A lone tyrosine, in a loop beside two aspartates, is the only aromatic residue in this site on SixA, a phosphohistidine phosphatase from Myxococcota. Every structure and outcome here was computed, with no measured affinity behind it.

The target was: MLVTLVRHGDARSSDSDLGDAGRCLSTTGRDEARATGRALAERGVTPTRVWSSPLVRAVQTAELIVGELEYNGVIEARDDVYPDSRPRDLFGALARLDADADVLVVGHMPYMAAAASELLGISVGGFATGAAFRIAVTSAPGSSKSATLVWRWVGRFID

The starting minibinder, of 91 residues, was: MASSLLEEEVKRGLEYLEEARRSEGASASREEALMQYIARVLLKKKVKNPDLSNEEIFDLFGIPESDRRVISKLLDAAYREYKEDPESYGF

Predicted starting complex, target first:
């Protein structure tokens, strides 16, 4: 199983009629999301599933990323990738997928750093807007998950 | 293809909205986020079919009557923003 964790791009301040939940991507955030999408395409990322929080800034990020990819499915809004969600709920959802699944997950801080830390078994303190962590997840019979960081994107690749 | 995908996205959004309302731990912010998600999916239909009224779109996607006032306000606001800055929406 392959998982790509993405933090949404930079968002505008909450000065719109739609309140905090309606905060859209800034111009910088839209550029970040497109750059992340191109980076994923360069590394040949072909998601079988795209999961996003329902918050507009995450949905916009997912839309701009898949616009750079060959993805013909839905962007699936999920209630287990909110900023205050618990990573264990995501892991339960991932465990129900096929072993050959490739899942793009778009969400928020602090959730993304917590999810990356728990998957990798290391401390991930920072997760910049538009950043992506590509993680290979394997299941061994009768054991806990084993996961390896394949690369990071932070405006450049870190292998 | 596009119409079928939008129908699936709205159906999923409505299912999550119903689940959030049944949960004792559900918050108003979760319901608001899901209604904004639904409005954003409907915006894709509105942009490609500007002659359709909000009510016609709601009929096409089966939007519950109890939600139409709130979702209509969200859709109108999103369509206004789209027209001023189409690049902010990615479609």
């Amino acid at each position: 199983m392959l998982v790509t964790l993405v933090r949404h791009g930079d968002a505008r301040s909450s000065d719109s009629d739609l309140g905090d939940a309606g905060r859209c991507l800034s111009t910088t955030g839209r550029d970040e999301a497109r750059a992340t999408g191109r980076a994923l395409a360069e590394r040949g990322v072909t998601p079988t599933r795209v999961w996003s929080s329902p918050l507009v800034r995450a949905v916009q990020t997912a839309e701009l990323i898949v616009g750079e990819l060959e993805y013909n499915g839905v962007i699936e809004a999920r209630d287990d990738v909110y900023p205050d969600s618990r990573p264990r709920d995501l892991f339960g959802a991932l465990a129900r997928l096929d072993a050959d699944a490739d899942v793009l997950v778009v969400g928020h801080m602090p959730y993304m750093a917590a999810a990356a830390s728990e998957l990798l078994g290391i401390s991930v303190g920072g997760f910049a807007t538009g950043a992506a962590f590509r993680i290979a997840v394997t299941s061994a019979p009768g054991s806990s998950k084993s996961a390896t960081l394949v690369w990071r994107w932070v405006g450049r690749f870190i292998d | 293809m596009a119409s079928s995908l939008l129908e699936e996205e709205v159906k999923r959004g409505l299912e999550y909205l119903e689940e959030a309302r049944r949960s004792e731990g559900a918050s108003a912010s979760r319901e608001e986020a899901l209604m904004q998600y639904i409005a954003r999916v409907l915006l894709k239909k509105k942009v490609k079919n500007p002659d359709l009224s909000n009510e016609e779109i709601f009929d096409l996607f089966g939007i519950p009557e109890s939600d139409r006032r709130v979702i209509s306000k969200l859709l109108d606001a999103a369509y206004r923003e789209y027209k001023e800055d189409p690049e902010s929406y990615g479609f």

The binder's first helix lay along the target's stretch from Val74 to Asp79, while its second ran from that tyrosine, Tyr82, past Pro54 to Glu63. Each trial was made from the best design so far, the incumbent, and judged against it.

The first trial, Y37M with S88N, gave a poorer predicted binder. The binder's Tyr37, in the second helix, had rested on the target's Pro54, Val59 and Ala77 and hydrogen-bonded to the backbone of Ile75. Its loop residue Ser88 had touched the target's Arg30. The variant could not be placed reliably, perhaps because methionine lacks a flat ring.

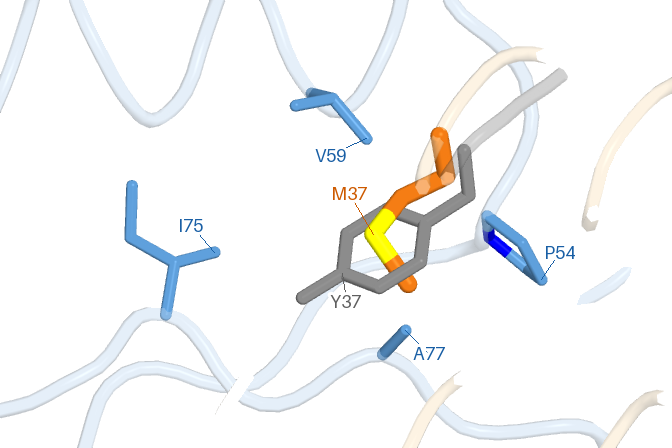
Y37M beside the target's Pro54, Val59, Ile75 and Ala77, with the old side chain gray, the new orange and target residues blue. Each close-up shows one of several predicted models, with close polar atoms joined by dashes; the text goes by what most predictions agree on, which may be fewer bonds.

L74T with E87D left predicted binding about the same. Binder position 74, in the fourth helix, only grazed the target's Leu18 either way. The new loop aspartate made a backbone hydrogen bond to the target's Arg30, but the binder's Tyr37 lost its bond to Ile75. Neither swap was kept.

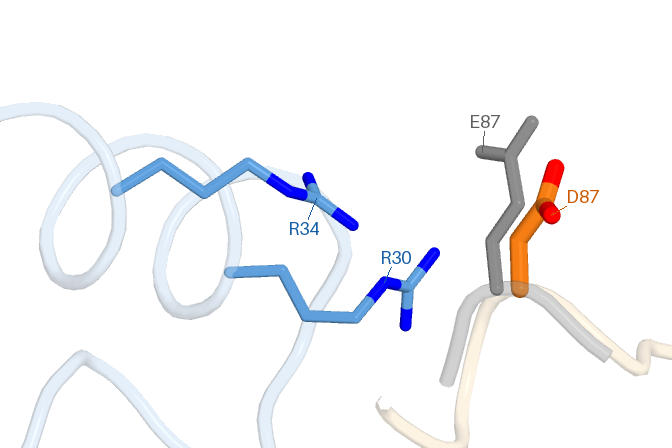
E87D with the target's Arg30 and Arg34.

Next came R30F with A33F, a far poorer predicted binder. In the binder's second helix, Arg30 had lain against the target's Tyr82 and formed a salt bridge with Asp84, while Ala33 brushed Pro54, Leu55 and Tyr82. No trustworthy complex emerged. Lost charge or added bulk could explain it.

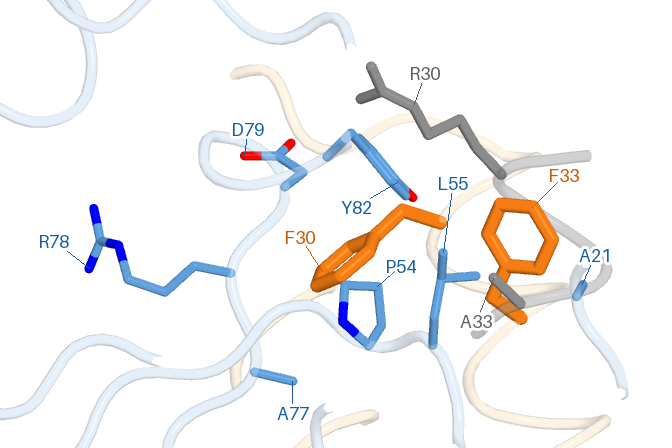
R30F and A33F among the target's Pro54, Leu55, Asp79 and Tyr82.

E9I with R12Y, both in the first helix, also made a much poorer predicted binder. The binder's Glu9 had touched the target's Val74 and hydrogen-bonded to the Ile75 backbone, and its Arg12 had paired with Glu76. With no dependable model of the variant, neither swap could be singled out.

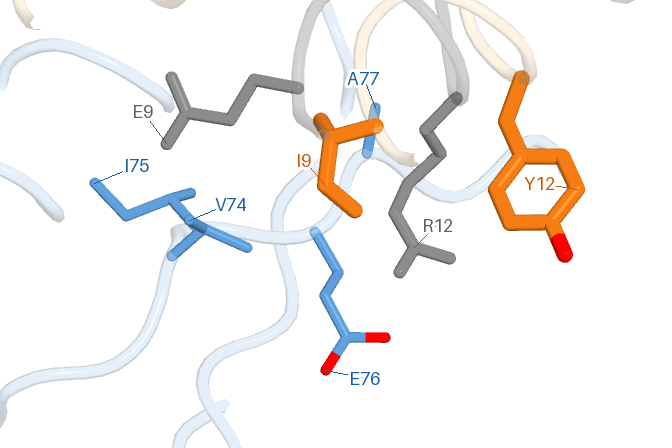
E9I and R12Y along the target's Val74 to Ala77.

Pairing L34I with L74Q produced a far poorer predicted binder. The binder's Leu34, in the second helix, had sat against the target's Pro54, while its Leu74 hardly reached Leu18. The variant's position was uncertain. Isoleucine branches nearer the backbone and may have fitted badly, though the glutamine could also have mattered.

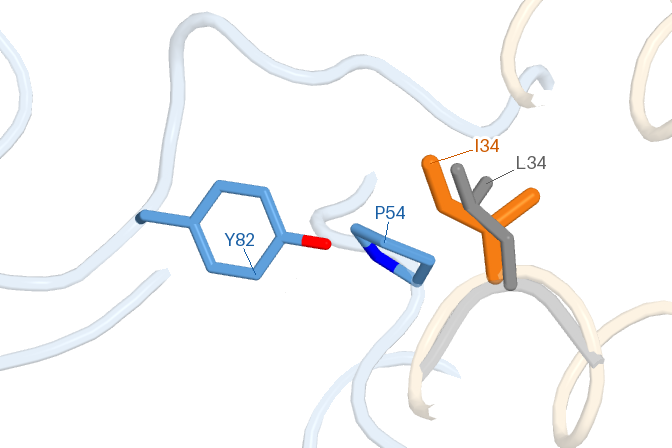
L34I near the target's Pro54 and Tyr82.

With R40D and S88Q, the design was again a much poorer predicted binder. The binder's Arg40, in the second helix, had leaned on the target's Gln60 and bridged to Glu63, and Ser88 had met the target's Arg30. No convincing arrangement was found, plausibly because aspartate would repel Glu63.

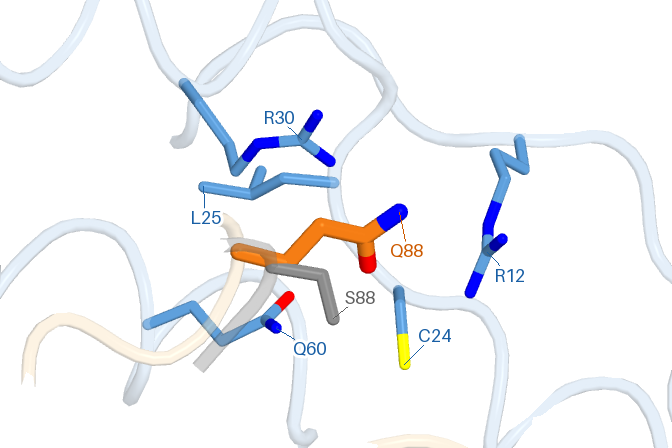
S88Q, overlaid on the earlier pose, with the target's Arg12, Cys24, Arg30 and Gln60.

R30Y with D85L yielded a far poorer predicted binder too. The binder's loop residue Asp85 had only skimmed the target's Arg30, so the likelier cost was the binder's own Arg30 and its salt bridge to Asp84. There was no reliable model to confirm that.

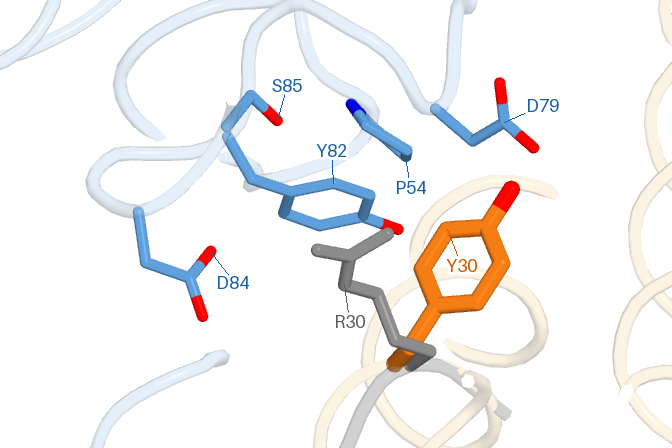
R30Y, overlaid on the earlier pose, with the target's Asp79, Tyr82 and Asp84.

Y16E with Y37F gave a far better predicted binder and became the incumbent. Phe37 kept the ring against the target's Pro54, Val59 and Ala77, so the old hydroxyl bond appeared dispensable. In the first helix, Tyr16 had covered the target's Ala77, Arg78 and Asp79. Glu16 retained the latter two and hydrogen-bonded to the Asp79 backbone. The binder's Arg30 and Ala33 also engaged Tyr82 more closely, and its Glu19 no longer crowded Asp79, although its Arg12 neared the target's Arg49. The swaps shared the credit.

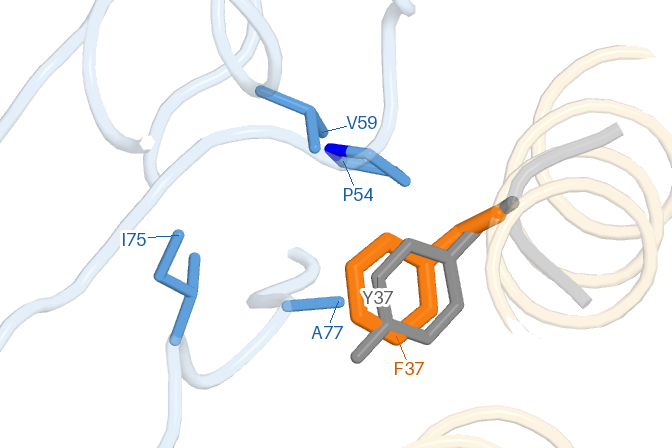
Y37F with the target's Pro54, Val59, Ile75 and Ala77.

E9L with R30I was a much poorer predicted binder, with no credible placement. The binder's Glu9 had bonded to the target's Ile75, and its Arg30 had held Tyr82 and Asp84. Every replacement of this arginine had fared badly, suggesting its charge mattered, though each came with another swap.

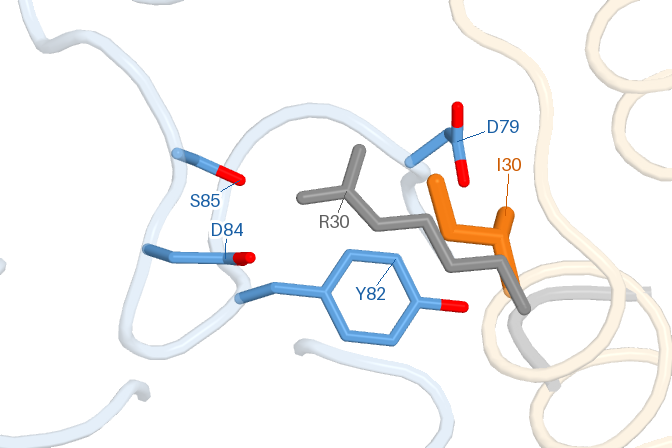
R30I, overlaid on the earlier pose, with the target's Asp79, Tyr82, Asp84 and Ser85.

R40Y with F91V made a better predicted binder, and both were carried forward. Tyr40 traded the arginine's salt bridge with the target's Glu63 for a hydrogen bond, and extended its packing from Val56 and Gln60 to Val59 and Glu63. The binder's Leu5 reached the target's Gly73, while its Glu16 lost hold of Arg78 and Asp79. The terminal position 91 made no lasting contact either way, so the ring was the likelier, though unproven, cause.

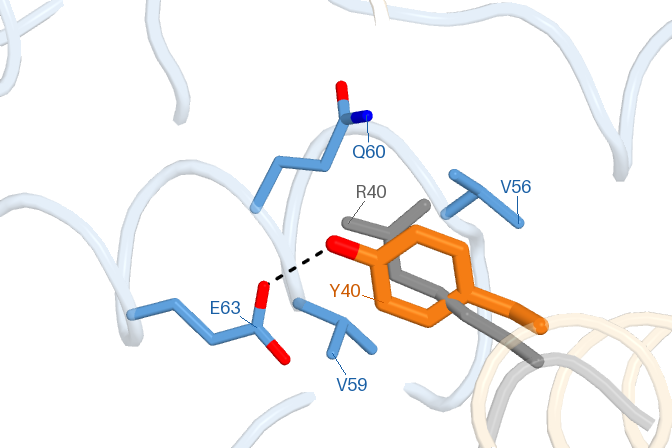
R40Y against the target's Val56, Val59, Gln60 and Glu63.

From L5T and Y40M came a far poorer predicted binder, which could not be positioned with confidence. Threonine shortened the first-helix side chain that had touched the target's Gly73. Methionine offered neither the ring nor the hydroxyl that had served Val59 and Glu63. Either loss may have counted.

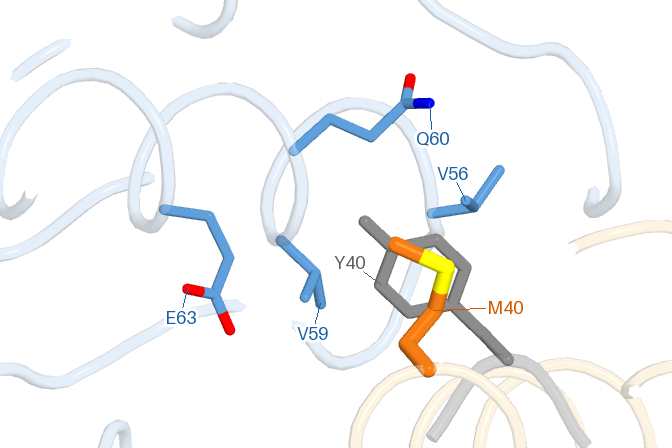
Y40M by the target's Val56, Val59, Gln60 and Glu63.

E9M with R12K was a better predicted binder and took over as incumbent. Met9 gave up the hydrogen bond to the target's Ile75 and packed against both it and Val74. Lys12 still touched Val74 and Glu76, without the salt bridge, and the binder's Glu16 regained its contacts. Unbranched methionine may suit this spot better than isoleucine or leucine, but those had different partner swaps.

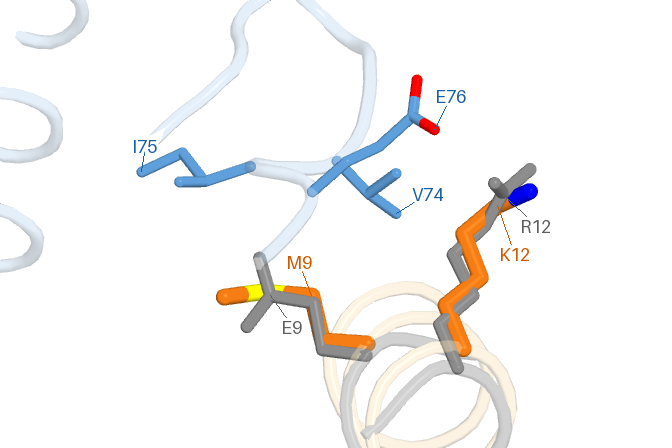
R12K and E9M along the target's Val74, Ile75 and Glu76.

E16N with S88T gave a poorer predicted binder. Asn16 left the target's Arg78 and Asp79 and bonded to the Ala77 backbone instead. Thr88 kept the serine's backbone bond to the target's Gln60 and added contact with Cys24. Meanwhile the binder's Lys12 slipped off Val74, and its Arg30 and Ala33 loosened from Tyr82, which may have contributed.

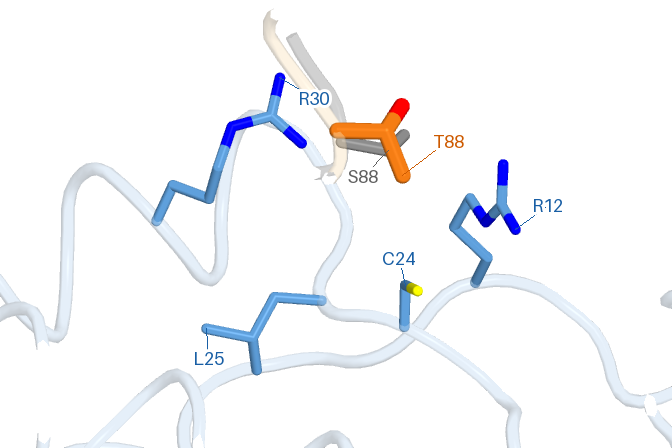
S88T near the target's Arg12, Cys24, Leu25 and Arg30.

After M1G and S88A, predicted binding was essentially unchanged, and the incumbent stayed. The binder's first residue had no stable contact before or after. Ala88 preserved the bond to the target's Gln60, as expected for one made through the backbone.

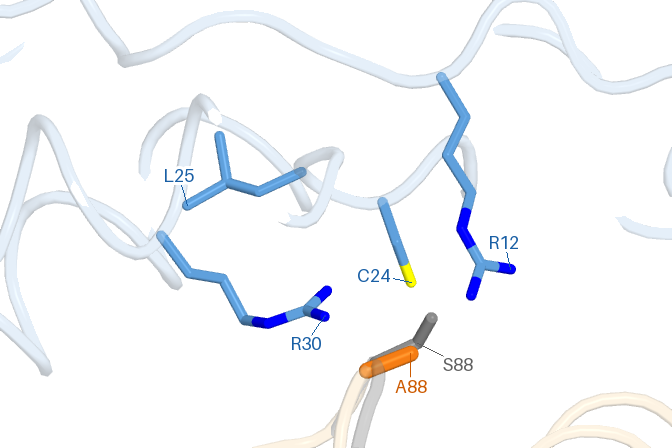
S88A near the target's Arg12, Cys24, Leu25 and Arg30.

E16R with F37H was a comparable predicted binder and was not adopted. Arg16 exchanged the glutamate's contacts for a salt bridge to the target's Glu76 and a bond to the Ala77 backbone, but sat near the like-charged Arg78. His37 bonded to the Pro54 backbone and lost Val59. The hold on Val74 and Tyr82 loosened as it had with Asn16, so those losses alone did not explain that earlier decline.

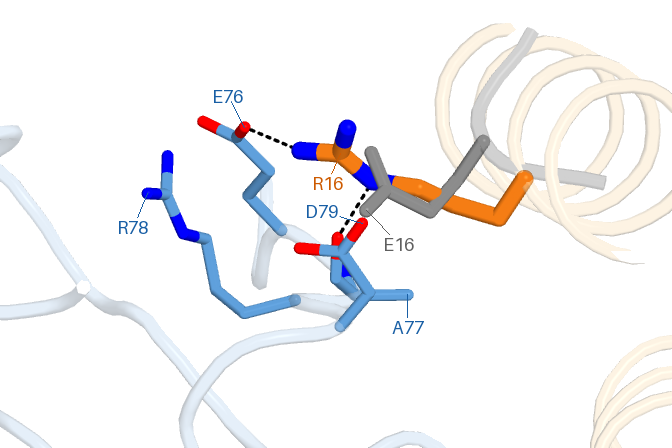
E16R beside the target's Glu76, Ala77, Arg78 and Asp79.

The best design overall carried E9M, R12K, Y16E, Y37F, R40Y and F91V. It was a far better predicted binder than the start, with a confidently modelled interface.

Its sequence was: MASSLLEEMVKKGLEELEEARRSEGASASREEALMQFIAYVLLKKKVKNPDLSNEEIFDLFGIPESDRRVISKLLDAAYREYKEDPESYGV

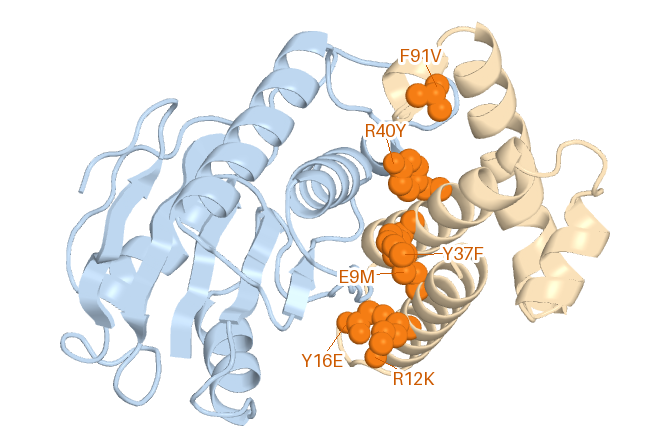
The final complex, with the target pale blue, the binder pale orange and side chains changed from the start as orange spheres.

So what did this target want? Allowing that swaps always came in pairs, the predictions favored a second helix with arginine at 30, lying on the target's Tyr82 and pairing with Asp79 and Asp84. They favored a small residue at 33 and leucine at 34 against Pro54, a ring at 37 over Pro54, Val59 and Ala77, and tyrosine at 40, bonding to Glu63 alongside the binder's Lys44.

On the first helix, they favored Leu5, Met9 and Lys12 along the target's Gly73 to Glu76, with glutamate at 16, or arginine when paired with His37. The binder's ends seemed tolerant. The things to avoid were uncharged replacements at 30, methionine at 37 or 40, and an acid at 40 facing the target's Glu63.